The starting design is a 75-residue helical minibinder that lays its third helix across the strands and adjoining loops of its target, a YdhG-like domain-containing protein. All structures here are computed, and every change in binding is judged from the predicted interface rather than measured.

Target sequence: MNDDVTDYIEKAKPWQKQVCTRLRQLAHRTIPGVEEAFLYGKPHFLRDGGHAAVIHVAKDKVSFMVFDAAGVDAVPGLLRPLGNGDRKAVDIREGDEVDYDLIADVLRRTCGVH

Starting binder sequence: QTIEEILEEMAREALRKYGKSPKVREKVREFNGYLAKYLSGELDDDKFEEKGFNVVIDLEQLREAYDAEERRRNQ

The two are predicted to dock like this:
Amino acid sequence: MNDDVTDYIEKAKPWQKQVCTRLRQLAHRTIPGVEEAFLYGKPHFLRDGGHAAVIHVAKDKVSFMVFDAAGVDAVPGLLRPLGNGDRKAVDIREGDEVDYDLIADVLRRTCGVH
Amino acid sequence: QTIEEILEEMAREALRKYGKSPKVREKVREFNGYLAKYLSGELDDDKFEEKGFNVVIDLEQLREAYDAEERRRNQ
Repeated sequence: MNDDVTDYIEKAKPWQKQVCTRLRQLAHRTIPGVEEAFLYGKPHFLRDGGHAAVIHVAKDKVSFMVFDAAGVDAVPGLLRPLGNGDRKAVDIREGDEVDYDLIADVLRRTCGVH
Repeated sequence: QTIEEILEEMAREALRKYGKSPKVREKVREFNGYLAKYLSGELDDDKFEEKGFNVVIDLEQLREAYDAEERRRNQ
């Protein structure tokens, strides 16, 4: 557990802390051999020396960005494309019912292939 | 060091090291546009951080592609 990642999550709003804690647990459970790094002021999850995912806490949302996601289709309102579709983000807002099983499936597909 | 300072440093480094790439130059121009809007008050802290971070990640991926192409060309 990276202390800077912990501090970042602990400074977030209560609902954001809950979401970030679940996302952190999901990343460790889903990504084989995952390592944490605190880069560009944000939690990064690394595998095999490459980026797998990032947590970004914004004022009114939490974004979970997944790398190597060209093979995962964008879904309006659920999986937003970034970097010409090579990355996808799930944007989570207060009151959302978060489908963590879907997010885990996305991670298994992006991390299990490589 | 503020998030703004971190992002500016990353953009400068990308331009210094990879500025011959038209794609890198385009992304740095995009970042500078967001910075100008931020400094004028047109873009708030939260939106500037999100947009700036996405550009920096795009630059990181362009840098990796540039380095891979250089390796292939040197074979």

Binder Ile6 and Met10 on helix 1, with Phe53, Val56 and Ile57 on helix 3, gather around the target's loop residue Tyr40. Helix 3 also forms salt bridges: binder Glu49 with target Lys42, Glu50 with target Lys61 and Arg80, and Asp58 with target Arg87. Each round is compared with the reference, the best design so far, which at first is this one.

Round 1 tests D45E on helix 3, where binder Asp45 has no lasting contact with the target. The substitution is predicted to be harmless but brings no gain, so the reference stands. Glu45 does not engage the target either, which probably explains why the extra length goes unnoticed.

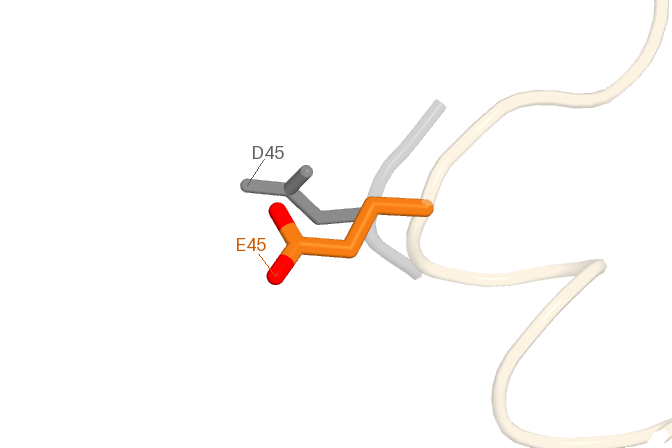
Close-up of D45E, with the old side chain gray and the new one orange; target residues, blue when shown, are too distant to appear here. Dashes in these pictures mark polar contacts in a single prediction; the text follows the consensus of the predictions, so the two can differ.

Round 2 moves to helix 2 with P22E. Binder Pro22 sits away from the interface. Predicted binding is about the same, and proline stays. The glutamate finds no steady partner on the target.

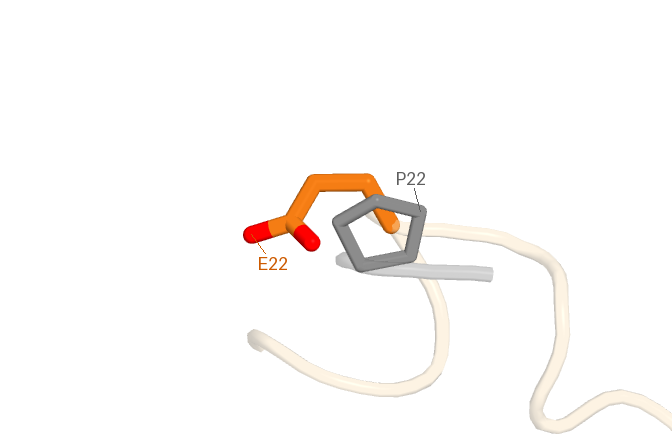
Close-up of P22E, with no target residue near enough to draw.

Round 3 makes D58N, replacing the helix 3 aspartate that pairs with target Arg87. Predicted binding is weaker, and the variant cannot be placed on the target with confidence. Asparagine keeps nearly the shape of aspartate without the charge, so the charge is probably what matters.

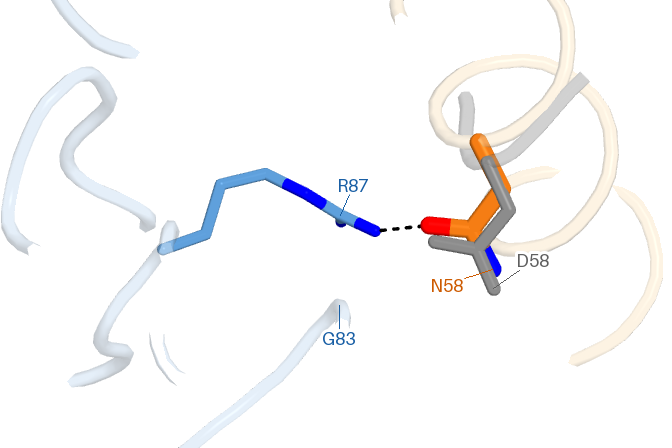
D58N beside target Gly83 and Arg87.

In round 4 the substitution is E50K. Binder Glu50 bridges to target Lys61 and Arg80. The calculation strongly disfavors the change and yields no reliable binding geometry. A positive side chain facing these basic residues would likely turn attraction into repulsion.

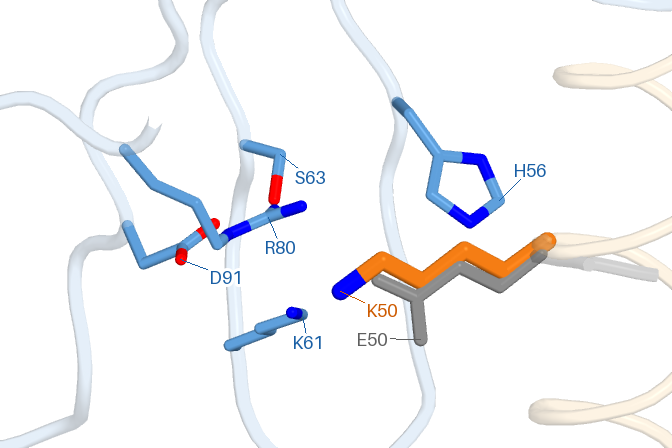
E50K laid onto the earlier design's pose, with target His56, Lys61, Ser63, Arg80 and Asp91.

Round 5 tries D58I, again at the binder's acidic partner for target Arg87. This is computed to be very unfavorable, with no dependable model of the complex. Isoleucine cannot form the salt bridge, and its branched hydrocarbon is presumably a poor neighbor for the arginine's charged tip.

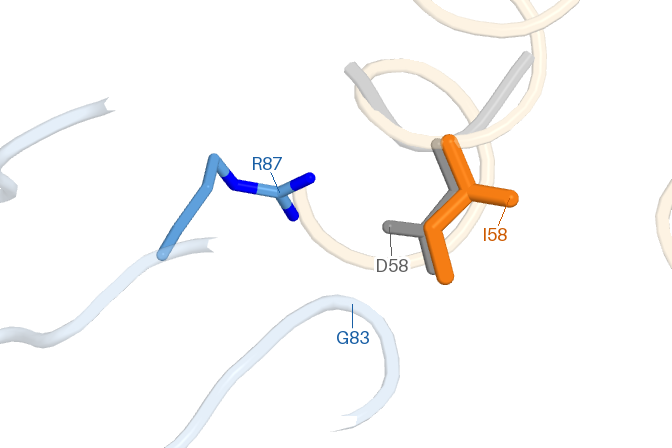
D58I superimposed on the earlier design's pose, near target Gly83 and Arg87.

Round 6 introduces D46L near the start of helix 3. Binder Asp46 rests against the target loop at Ala58 and Lys59 and hydrogen bonds to the Lys59 backbone. The substitution is predicted to be very harmful, and the binder's placement becomes uncertain. A leucine side chain cannot make that bond, which may anchor this end of the helix.

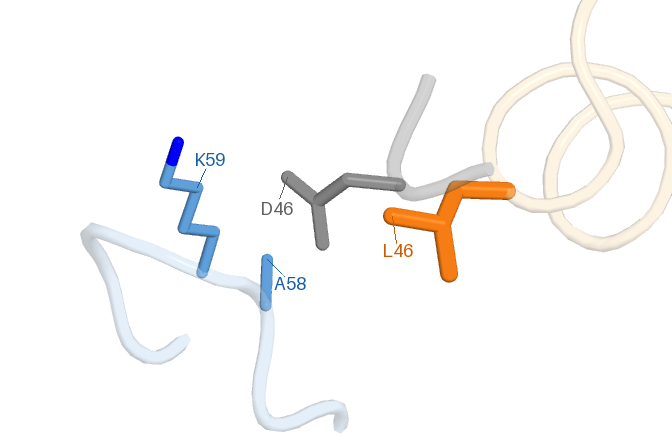
D46L next to target Ala58 and Lys59.

Round 7, D58G, removes the binder side chain that reaches target Arg87. It is disfavored by the calculation, and no trustworthy pose emerges. Loss of the ion pair is the simplest explanation, although glycine may also loosen the helix.

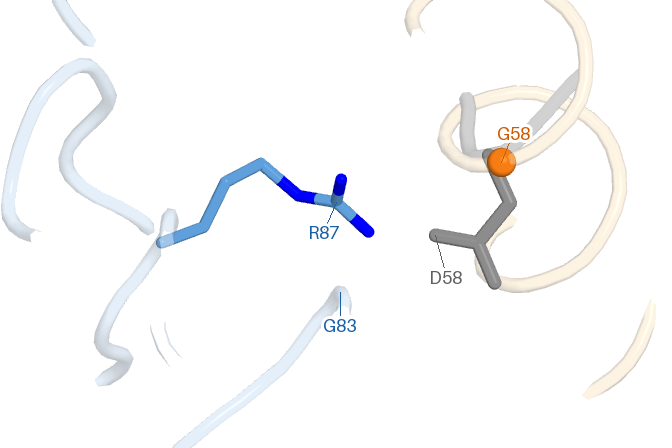
D58G overlaid on the earlier design's pose, with target Gly83 and Arg87.

Round 8 uses D58Q to put a longer, neutral amide in place of the aspartate paired with target Arg87. Predicted binding is weaker, and the arrangement of the complex is unresolved. As with asparagine, the ability to hydrogen bond does not appear to make up for the missing charge.

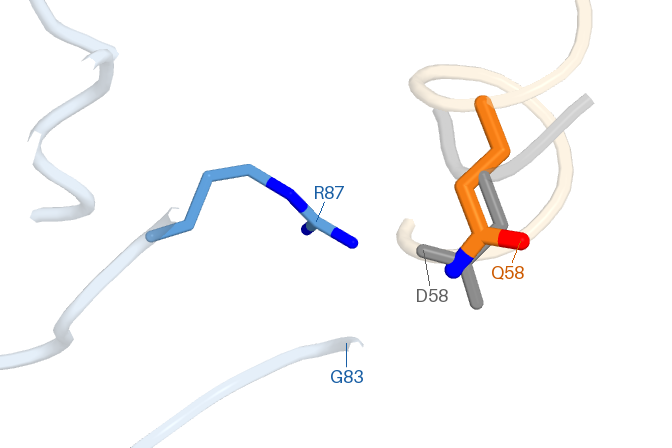
D58Q with target Gly83 and Arg87.

Round 9 shortens a helix 3 acid with E49D. Binder Glu49 forms a salt bridge with target Lys42 and leans on target His56, both on strands. The substitution is predicted to be helpful, and this variant becomes the reference. Asp49 keeps the bridge and now hydrogen bonds to His56. The shorter side chain seems to hold its carboxylate where it can serve both partners.

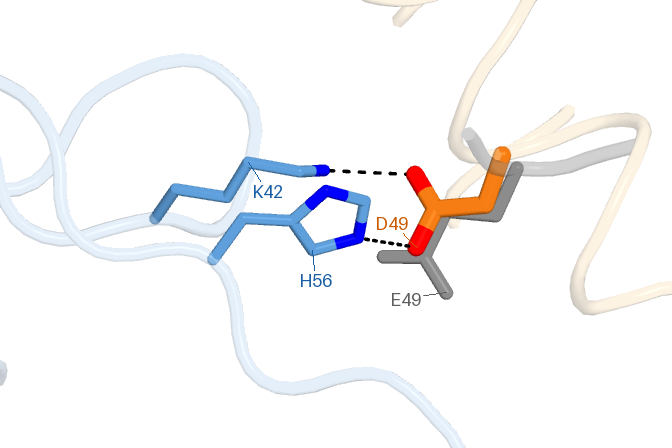
E49D facing target Lys42 and His56.

Round 10 examines V56W, at a helix 3 valine that touches target Tyr40. Predicted binding is much weaker. Trp56 reaches target Leu39 and His44 as well as Tyr40, but binder Ile57 loses its own contact with Tyr40. The bulky indole probably disturbs the fit around the tyrosine, so touching more of the target need not mean fitting it better.

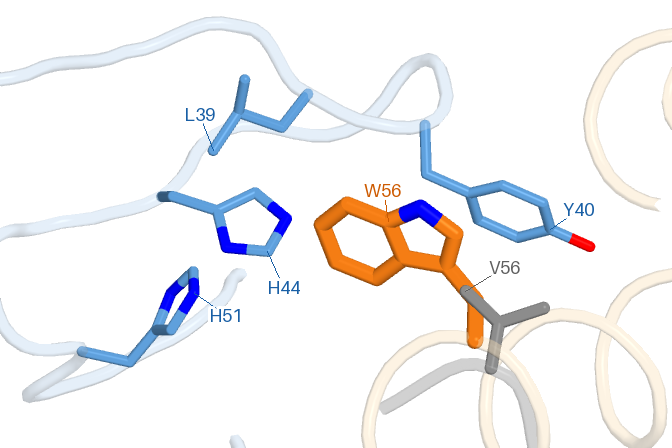
V56W among target Leu39, Tyr40, His44 and His51.

Round 11 makes D46M, changing the binder aspartate that lies against target Ala58 and bonds to the backbone of Lys59. The result is computed to be highly unfavorable, and the binder has no well-defined position. Flexible methionine fares like branched leucine, suggesting that this loop needs a small polar partner.

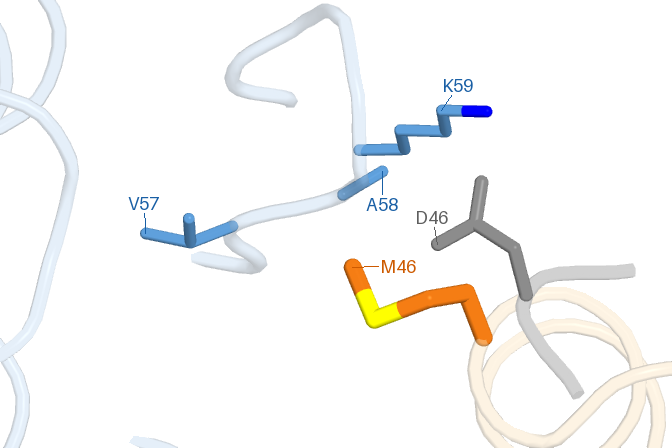
D46M alongside target Val57, Ala58 and Lys59.

Round 12 tests D49T. Binder Asp49 pairs with target Lys42 and hydrogen bonds to target His56. The calculation disfavors the substitution. Thr49 merely rests on His56, and the links from binder Glu50 to target Lys61 and binder Gln61 to target Arg87 disappear. Binder Ile3, Lys27 and Asn54 pick up contacts with target Tyr40, Asn84 and Arg87, respectively, but these apparently cannot offset the lost charge pairing.

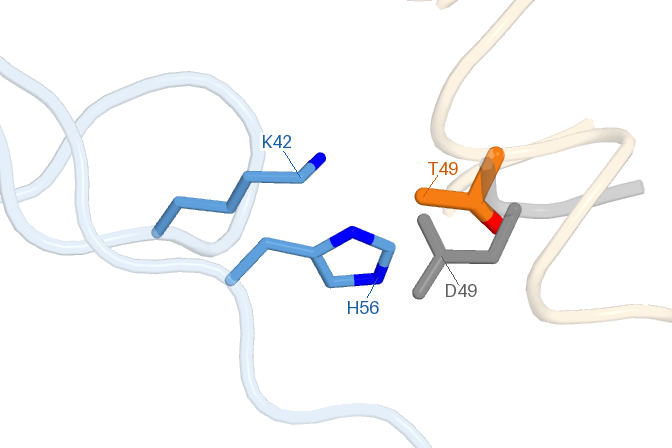
D49T with target Lys42 and His56.

In round 13, D58L replaces the binder aspartate bridged to target Arg87. It is predicted to be very harmful and gives no convincing bound arrangement. Leucine suits helices well yet fares like isoleucine, which points to a nonpolar group beside the arginine, more than helix stability, as the likely problem.

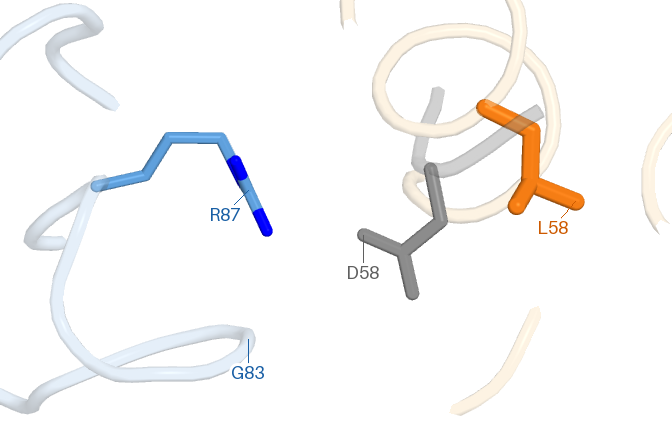
D58L near target Gly83 and Arg87.

Round 14 turns to helix 1 with I6M, where binder Ile6 contacts target Tyr40. Predicted binding is essentially unchanged, and isoleucine is retained. Met6 touches the same ring, so either hydrophobic shape seems to serve.

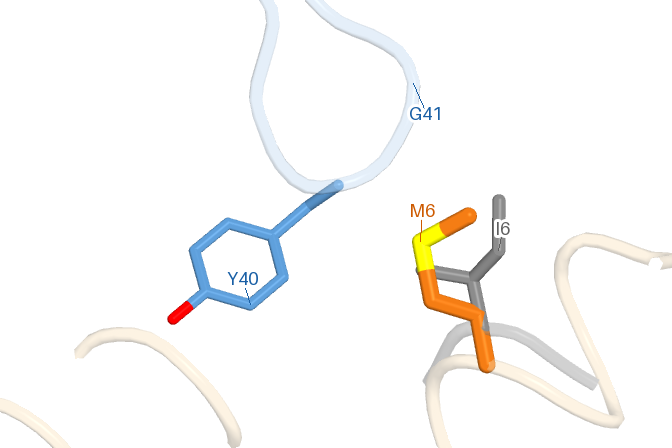
I6M beside target Tyr40 and Gly41.

Round 15 introduces E60M on helix 3. In the reference, binder Glu60 lies against target Tyr40 and hydrogen bonds to it. Predicted binding is much stronger, and the variant, carrying E49D+E60M, becomes the reference. Met60 nestles against target Tyr40, His51 and Phe67. Binder Ile57 gains contact with target Met65, binder Gln61 meets Phe67, and binder Glu64 hydrogen bonds to His51. Meanwhile, binder Glu50 loses its bridge to target Arg80, and binder Phe53 leaves target His44. A pliable nonpolar chain probably suits this aromatic patch better than a carboxylate, which is costly to take out of water.

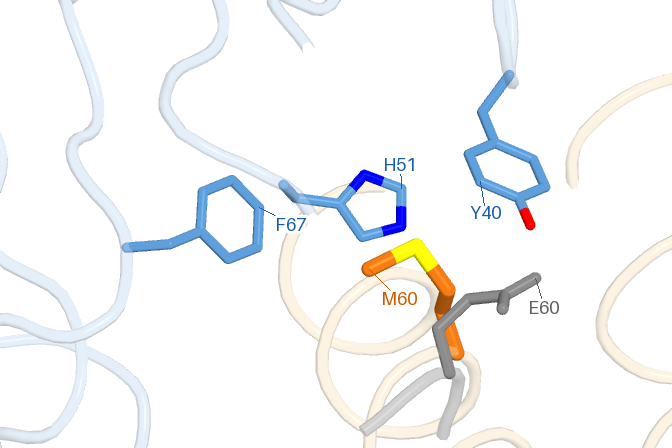
E60M with target Tyr40, His51 and Phe67.

Round 16 makes F53K in the middle of the helix 3 binding face, where binder Phe53 presses on target Tyr40, Lys42 and Val54. The change is strongly disfavored by the calculation. Lys53 holds no steady contact, and the binder sits differently on the target. Removing the ring likely empties the center of the interface, while the new charge may be repelled by target Lys42.

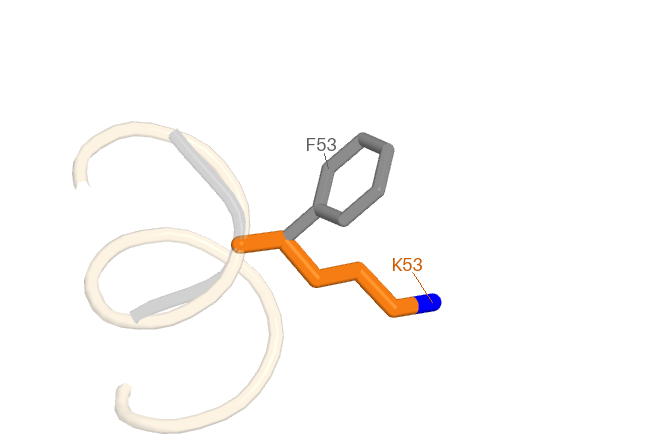
F53K with the old binder laid onto the new pose and no target residue close enough to show.

Round 17 tries D49L, at the binder aspartate that engages target Lys42 and His56. This is computed to be very unfavorable. Leu49 makes no lasting contact with the target. Binder Glu50 regains target Arg80, but binder Ile57 loses target Met65, while binder Asn54 touches target Leu82 and trades its hydrogen bond to target Arg87 for a backbone one. Together with threonine, the result suggests that position 49 needs its carboxylate.

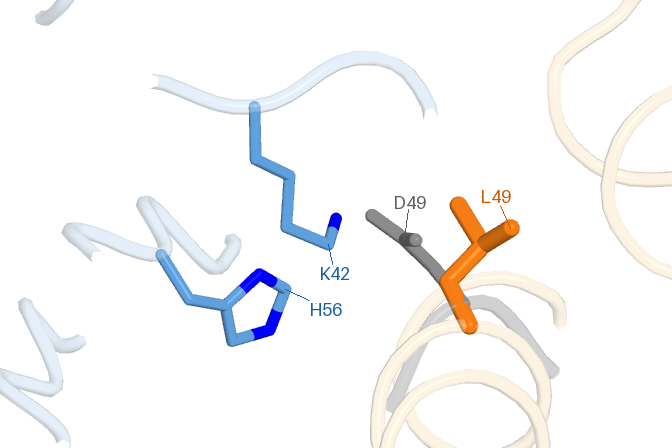
D49L with target Lys42 and His56.

Round 18 places Q1M at the binder's amino terminus, where Gln1 lies in a loop without steady target contact. The substitution is predicted to be neutral and is not carried forward. Met1 likewise stays out of the interface.

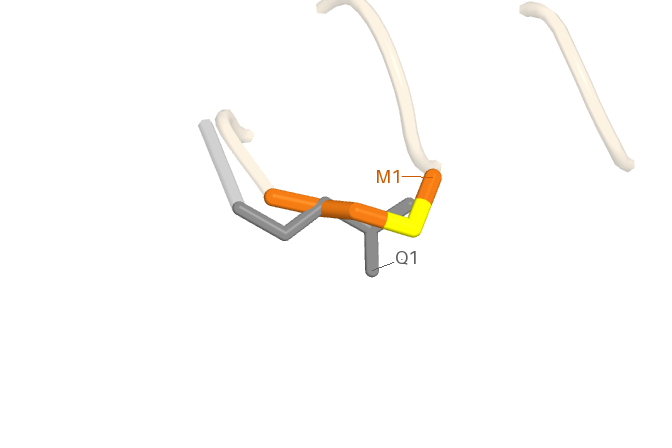
Close-up of Q1M, with no target residue within drawing range.

Round 19 tests A11V on helix 1. Binder Ala11 has no persistent contact with the target. The substitution is favored by the calculation and joins the reference. Val11 has no such contact either, so the contacts do not explain the gain. One untested possibility is that it adjusts packing within the binder next to Met10.

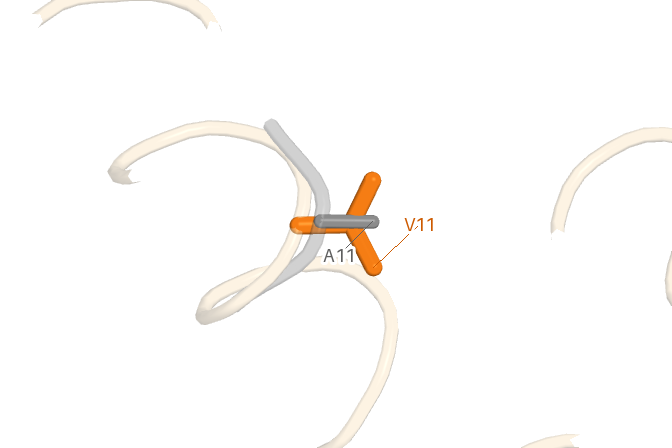
Close-up of A11V, with no target residue close enough to appear.

The best design overall carries E49D+E60M+A11V. Its predicted binding is much stronger than that of the start, and its interface is modelled with confidence.

Final binder sequence: QTIEEILEEMVREALRKYGKSPKVREKVREFNGYLAKYLSGELDDDKFDEKGFNVVIDLMQLREAYDAEERRRNQ

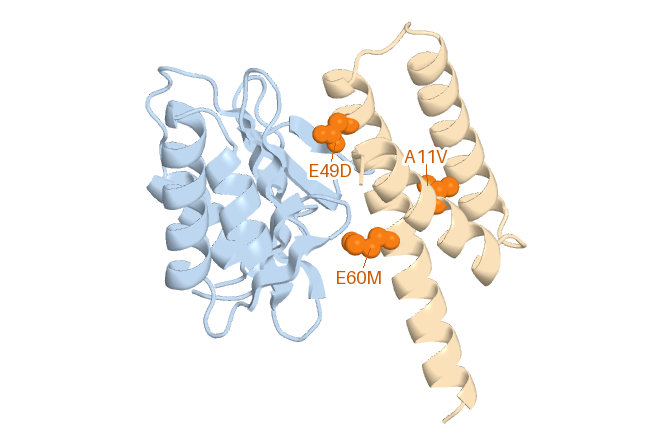
The whole final complex, with the target pale blue, the binder pale orange and the side chains changed by E49D+E60M+A11V as orange spheres.

For this target, the predictions favor a helix that pairs a nonpolar face with well-placed acids. On the binder, that face needs a ring such as Phe53 against target Tyr40, Lys42 and Val54, a compact residue such as Val56 beside Tyr40, and a flexible hydrophobic one such as Met60 in the patch formed by target Tyr40, His51 and Phe67. Binder Ile57 covers target Met65 and Phe67, while binder Met10 and either isoleucine or methionine at position 6 complete the packing around Tyr40.

Among the binder's polar positions, the calculation prefers Asp46 at the backbone of target Lys59, aspartate over glutamate at position 49 for target Lys42 and His56, Glu50 opposite target Lys61, and Asp58 opposite target Arg87. It disfavors uncharged replacements at positions 46, 49 and 58, especially large hydrophobic ones, as well as lysine at 50 or 53 and the bulk of tryptophan at 56. Away from the interface, the changes tried at binder positions 1, 22 and 45 make little predicted difference, while valine is favored over alanine at 11.